# Designing a minibinder against a DUF4440 protein

A phenylalanine sits in a loop between a run of serines and a glutamate, an oily ring in polar company. It belongs to our target, a DUF4440 domain-containing protein from Sinomicrobium weinanense.

The target sequence: MLFFQANAQTELEEAKQVISESNDVYFRAFKEHNASIFVDRYAEDCLIMAPNSSSFEGHDGALDFFGIAYDTIGLRGGKFTTTNIYGLGDGYVVEEGLWESLDKDHKVFDKGKFLVLWKKTAKGWKMFRDSFSSDGKLN

The starting binder, a helical miniprotein of 63 residues: MNLKEKVLEALEEGKMSKEEAKEYLSSYKEELKEEFKKEFGEDNYRNQLLKFYSKALRIIRKK

Computed backbone of the complex, before any changes:
């Protein structure tokens, strides 16, 4: 019975599809000012590890992050470019990629790199650890 | 003390509830943005705002 190898490949294919769809929903949340569909991308026990800041913990943290990004930073859209996705069939998948942030005028105002650990939960694939850096100037 | 330091001090030392502290912080949103633009410039102020707000919200969560 070769179930482990088939399960690992099937799981990775499922995660890739969810990641692609979720990345589109991520920026739709900003376009529509919809905090709940943003927060729903994250696991209940997630961490968002922004550069030079404390981590944002759980769904409360994700809501805080969304509020700062939308209201204070002025994030209105963006683009994720996934560069690699890998997993071992153990309910975790890593996504690596590049990000760009857009303001209300569709102007790029920040960009960088990310590494996200996805977790398969009872509610589907969710972001468990979301770490990113900015390619901007150091202060 | 500059504005960001005054705001953080008030959050730490105040007797505000979590909800009151969030409203207090929110009331300075535009002033803080302008102070950060002056200090860090148009290209860098957003990253510094994110850093500041993550710290402020961590203080609020301790209440």
């Amino acid at each position: 019975m070769l179930f482990f190898q088939a399960n690992a490949q099937t799981e990775l294919e499922e995660a890739k599809q969810v990641i692609s769809e979720s990345n589109d929903v991520y920026f739709r949340a900003f376009k529509e000012h919809n905090a709940s569909i943003f927060v729903d991308r994250y696991a209940e026990d997630c961490l968002i590890m922004a550069p030079n800041s404390s981590s944002f913990e759980g769904h409360d943290g994700a809501l805080d992050f969304f509020g700062i990004a939308y209201d204070t930073i002025g994030l209105r859209g963006g683009k994720f470019t996934t560069t690699n996705i890998y997993g071992l069939g153990d309910g975790y998948v890593v996504e690596e990629g590049l990000w760009e942030s857009l303001d209300k005028d569709h102007k790029v105002f920040d960009k960088g790199k990310f590494l996200v650990l996805w977790k398969k939960t009872a509610k589907g694939w969710k972001m468990f650890r979301d770490s990113f850096s900015s390619d901007g100037k150091l202060n | 003390m500059n504005l960001k330091e005054k705001v953080l001090e008030a959050l730490e030392e105040g007797k505000m509830s979590k909800e009151e502290a969030k409203e207090y912080l929110s009331s300075y949103k535009e002033e803080l943005k302008e102070e950060f633009k002056k200090e860090f410039g148009e290209d860098n102020y957003r990253n510094q705002l994110l850093k500041f707000y993550s710290k402020a919200l961590r203080i609020i969560r301790k209440k």

All structures and binding effects here are model predictions, and experiments might show something different. Each variant adds mutations to the incumbent, the best binder so far. That is initially the starting design, which has no reliably predicted position on the target.

## Helix 3 and the loop before it

Q: Is the pair L50S and R58G predicted to be affinity-enhancing, affinity-reducing or affinity-neutral?

A: Affinity-reducing, by prediction. Neither binder docks convincingly, so there are no contacts to compare. The pair strips a hydrophobic side chain and a positive charge from the binder's helix 3, and glycine tends to weaken helices.

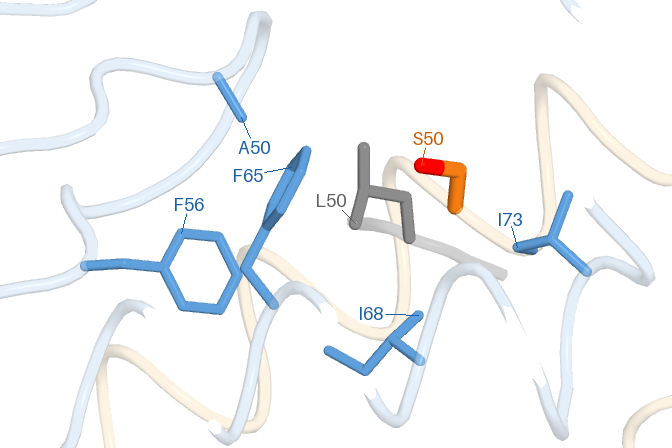
L50S near target A50, F56, F65, I68 and I73, with the old side chain gray, the new one orange and target residues blue. The close-ups each come from a single predicted structure, whose polar contacts are dashed; some don't hold up in repeat predictions, and the text doesn't count them.

Q: In the model, does the N44Q variant hold onto the target as well as before?

A: Yes, about as well. The mutation lengthens an amide side chain in the loop before helix 3, preserving its chemistry. The placement stays uncertain, and the incumbent remains.

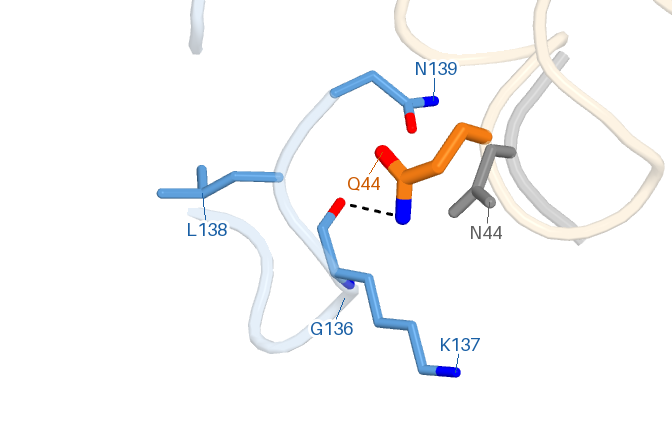
N44Q with target G136, K137, L138 and N139.

Q: If N47H and S54W went into the binder, would the modelled complex be more or less stable?

A: Less stable. Both mutations put rings on helix 3, and the jump from serine to tryptophan is especially big. Without a trustworthy pose before or after, we cannot say which is responsible.

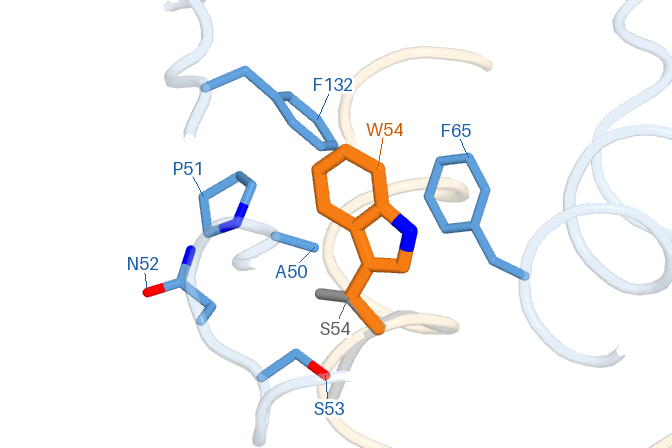
S54W with target A50, P51, N52, S53, F65 and F132, the old binder laid onto the new pose.

Q: Would L49H be expected to tighten or loosen the grip on the target?

A: Loosen it. A polar ring replaces a leucine on helix 3, perhaps costing hydrophobic surface or helix stability. The binder still has no settled position to check that against.

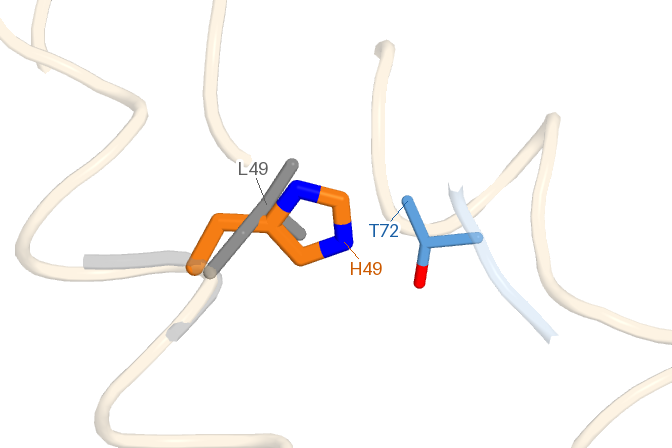
L49H near target T72, the old binder laid onto the new pose.

## The middle and end of helix 3

Q: How would you categorise the predicted effect of L57V on affinity?

A: Affinity-enhancing, and this variant becomes the incumbent. A credible pose appears, with binder V57 resting against D64 and I68 on a target helix. Valine is still hydrophobic but shorter than leucine, which may let the two helices sit closer.

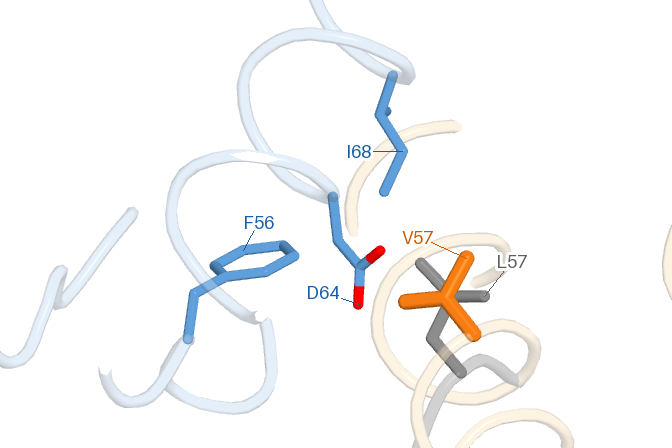
L57V with target F56, D64 and I68.

Q: With S54A and R61H, is the binder predicted to hold on as well as before?

A: No, less well, and the pose becomes uncertain again. In the incumbent, binder S54 hydrogen-bonds to the backbone of the target's own S54 and lies against that residue and F56, the loop phenylalanine. Binder R61 forms salt bridges with target D60 and D64 and a hydrogen bond to the D60 backbone. Alanine has no hydroxyl, and histidine is short and mostly uncharged, so either loss could matter.

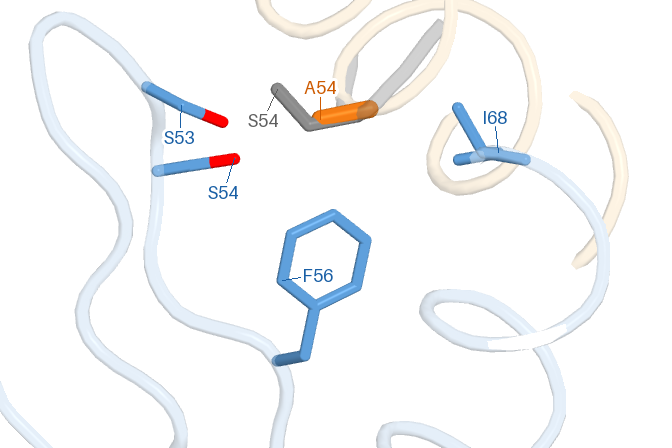
S54A with target S53, S54, F56 and I68.

Q: Would N44Q together with R58K make the predicted complex more or less stable?

A: More stable, and both are carried forward. Binder N44 only grazes target K137 and N139, whereas the longer Q44 hydrogen-bonds to the K137 backbone and rests on N139. Binder K58 keeps the arginine's hydrogen bond to the target S55 backbone and adds contact with target S54, but lacks its salt bridge to E57. The earlier neutral result for N44Q comes from a binder without V57, so it cannot apportion the credit here.

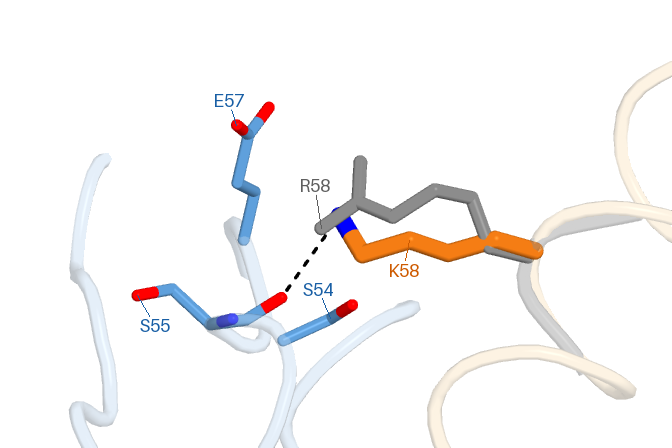
R58K with target S54, S55 and E57.

Q: Do Y53W and V57A tighten or loosen the modelled grip?

A: They loosen it greatly, leaving no dependable pose. Binder Y53 lies on target I68 and T72, and V57, a helical turn away, lies on D64 and I68. Tryptophan may crowd this patch, or alanine may leave a gap in it. The pair does not separate these explanations.

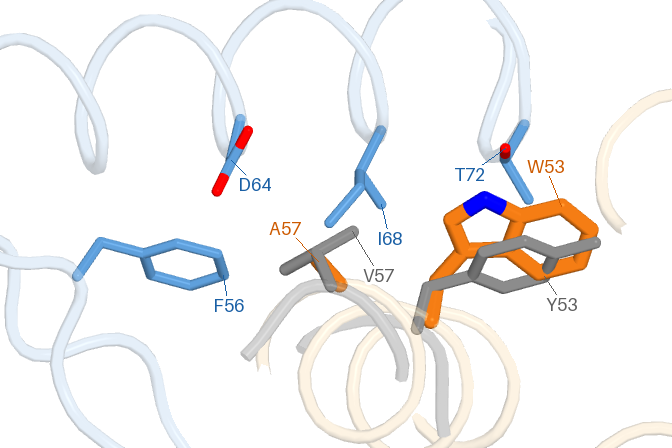
Y53W and V57A with target F56, D64, I68 and T72.

## Along the face of helix 3

Q: Does N47H on its own count as enhancing, reducing or neutral for predicted affinity?

A: Strongly affinity-enhancing in the model, giving a new incumbent. Binder N47 merely brushes D110 on a target strand, while H47 presses against it and forms a hydrogen bond. The ring's reach and ability to donate to a carboxylate probably suit this spot. Salt bridges also appear from binder D43 to target K137 and from binder K58 to target E57. The earlier setback with N47H may therefore reflect S54W or the different background.

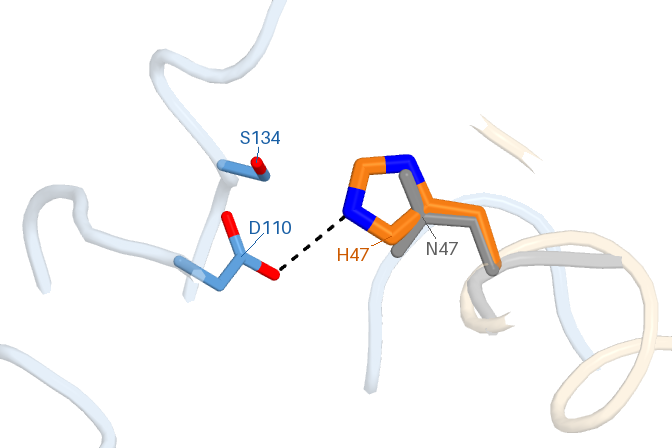
N47H with target D110 and S134.

Q: Is the variant with Y53V and S54T expected to hold the target as well as the incumbent does?

A: No, far less well, and it cannot be placed with confidence. Valine may be too short to cover target I68 and T72 as the tyrosine does. Threonine keeps a hydroxyl but adds a methyl where binder S54 nestles against target S54 and F56. Both newcomers also branch close to the backbone, which helices tend to dislike.

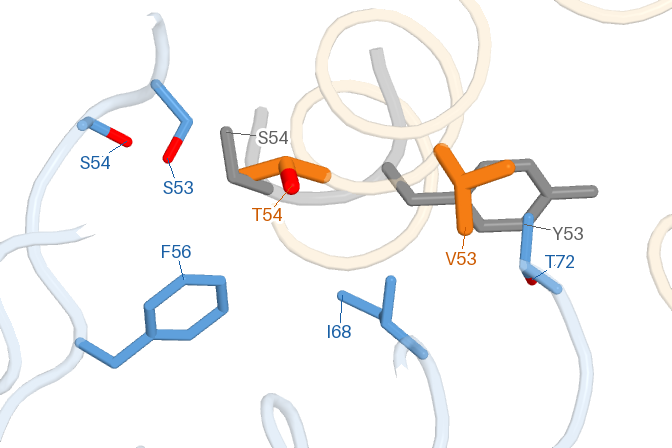
S54T and Y53V with target S53, S54, F56, I68 and T72.

## Helix 2 and its neighbours at the interface

Q: With K22R and Y53L in the binder, is the computed complex more or less stable?

A: More stable, so both join the incumbent. On binder helix 2, K22 has no lasting target contact, but R22 forms a salt bridge with target D64. Binder L53 covers target I68 and T72 just as tyrosine does, so an aromatic ring seems unnecessary there.

The neighbours shift too. Binder V57 now reaches target F56, and binder R61 gives up its bond to the D60 backbone while engaging target E57 and the S55 backbone. Binder K58 lets go of target S54 and S55. Either mutation could drive the gain.

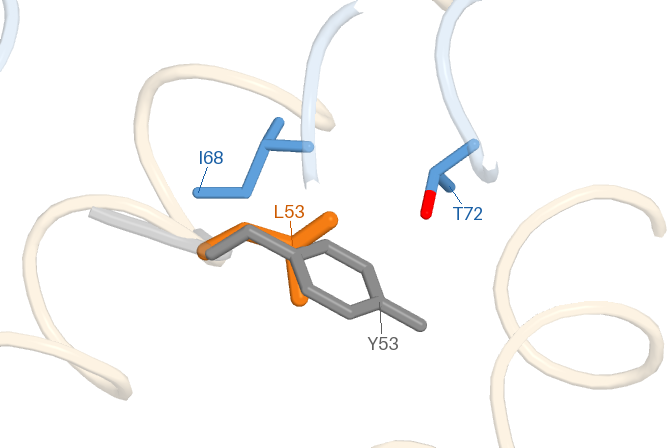
Y53L with target I68 and T72.

Q: Is K33E predicted to tighten or loosen the grip?

A: Loosen it, by a lot. Binder K33 leans on target T72, while E33 makes no steady contact, possibly because it is shorter and repelled by the adjacent target D71. The salt bridge from binder R22 to target D64 disappears, as do binder V57's contact with F56 and binder R61's bond to S55. New backbone hydrogen bonds, from binder K29 to target D71 and binder K58 to target S55, evidently do not compensate.

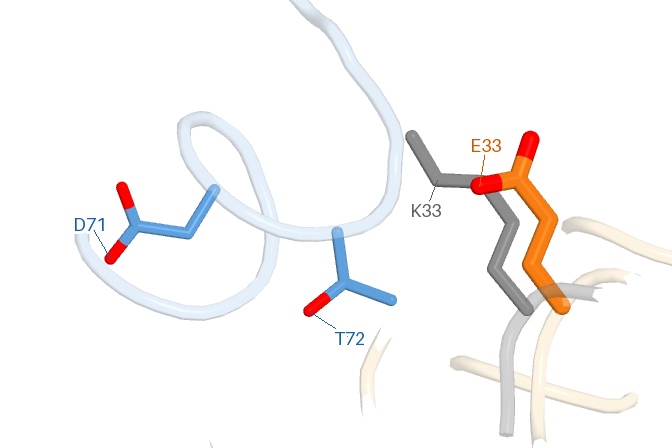
K33E with target D71 and T72.

Q: Which category fits E30K in the model: affinity-enhancing, affinity-reducing or affinity-neutral?

A: Sharply affinity-reducing, the model says. Binder E30 hardly touches target D71, and although a lysine near an aspartate sounds attractive, K30 finds no stable partner. Farther off, binder K58 regains target S54, but binder R61 loses its hold on target S55, E57 and G61. The local contacts do not explain so large a drop.

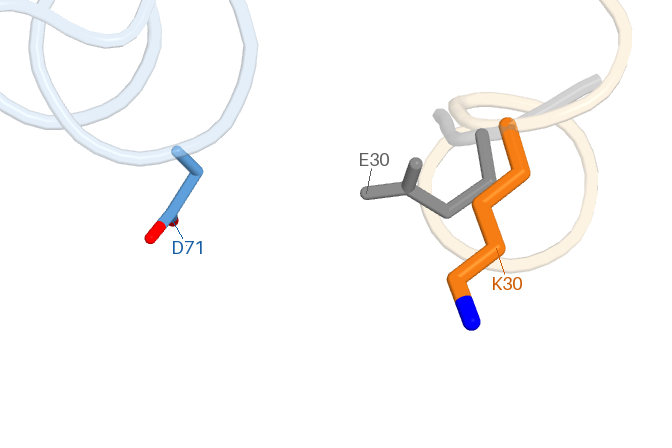
E30K with target D71.

Q: Does the modelled binder hold on as well with Q44W and K58E?

A: No, it holds on much less well, and its placement is no longer reliable. By now binder Q44 only skims target K137 and L138, while binder K58 forms a salt bridge with target E57. K58E turns that attraction into likely repulsion, though the bulky tryptophan may contribute too.

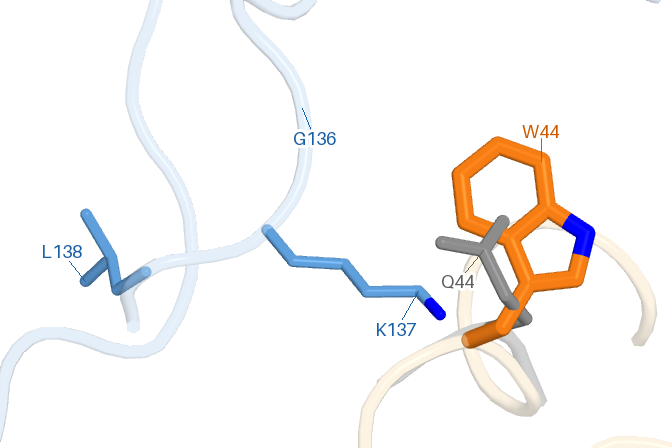
Q44W with target G136, K137 and L138.

Q: If E30P went in, would the predicted complex gain or lose stability?

A: It would lose a great deal, along with any clear pose. Proline may distort helix 2, which carries binder R22 and K33. Since lysine also fares badly here, the glutamate itself may matter, perhaps within the binder, in a way its faint contact with target D71 does not reveal.

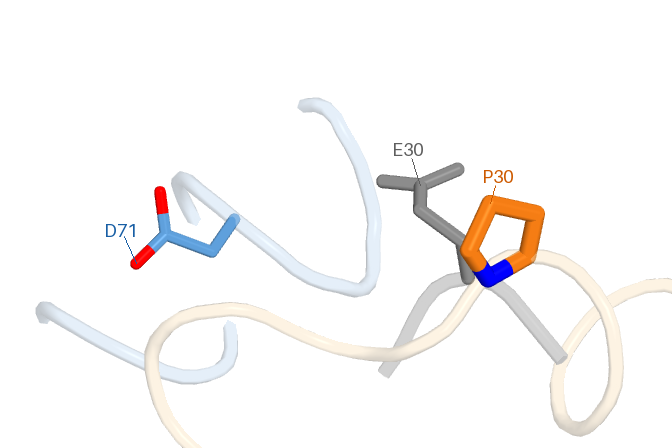
E30P with target D71.

Q: Would L49E with S54N tighten or loosen the computed grip?

A: Loosen it severely, with no convincing pose left. Binder L49 rests on target T72, so glutamate brings a charge to a largely hydrophobic contact. Asparagine may be too large for the space where binder S54 meets target F56 and bonds to the target S54 backbone. Either could be the cause.

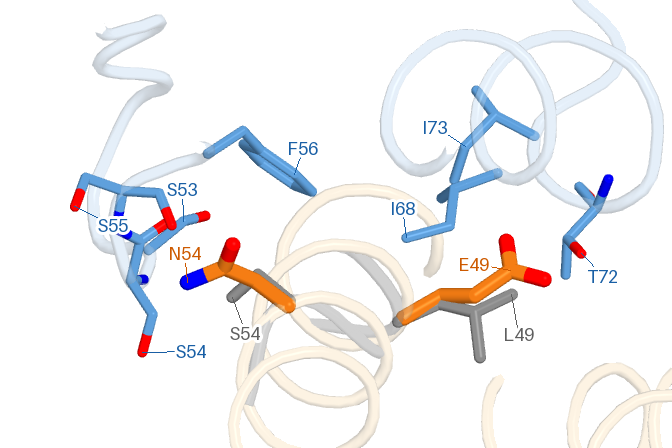
S54N and L49E with target S53, S54, S55, F56, I68, T72 and I73, the variant laid onto the earlier design's pose.

Q: How does Y24F classify for predicted affinity?

A: Affinity-neutral, as modelled, so the incumbent stays. Neither tyrosine nor phenylalanine at this helix 2 position makes steady contact with the target, which probably explains why removing the hydroxyl matters so little.

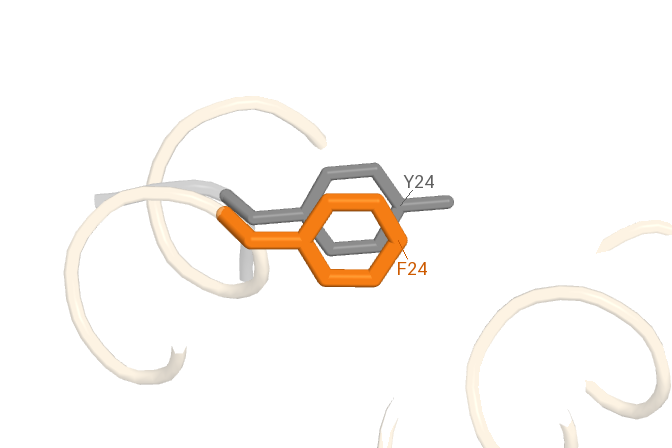
Y24F, with no target residue close enough to be drawn.

## What the target wants from a binder

The best design carries K22R, N44Q, N47H, Y53L, L57V and R58K. It has a confidently modelled interface and is predicted to bind far better than the starting design.

Its sequence: MNLKEKVLEALEEGKMSKEEAREYLSSYKEELKEEFKKEFGEDQYRHQLLKFLSKAVKIIRKK

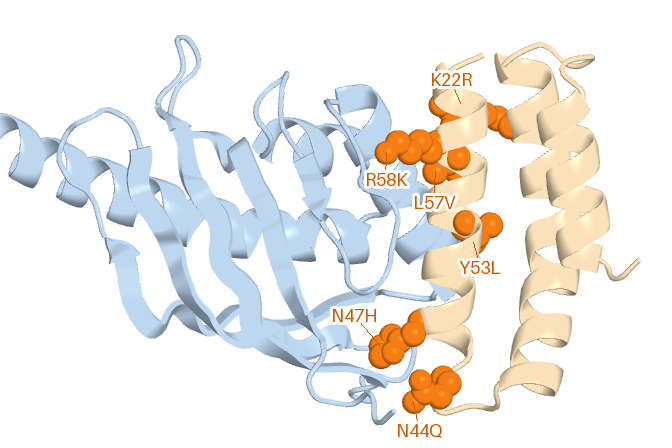
The whole final complex, with the target pale blue, the binder pale orange and side chains that differ from the start as orange spheres.

The predictions favor a helix that lays medium-sized hydrophobic side chains across target F56, I68 and T72, here binder L49, L50, L53 and V57. Binder R46 extends this face to target I73 and F109. Histidine at binder position 47 supplies a hydrogen bond to target D110, and a small serine at position 54 meets the target's loop backbone. Every replacement of that serine fares worse, though always alongside another mutation.

Around this core, the predictions favor positive side chains: binder R22, K58 and R61 facing the acidic patch of target E57, D60 and D64, and binder K33 against target T72. They disfavor glutamate at binder position 33 and lysine or proline in place of binder E30. Less certainly, they argue against a negative charge at 58, polar residues at 49, and side chains at 53 and 57 that overfill or underfill the hydrophobic patch.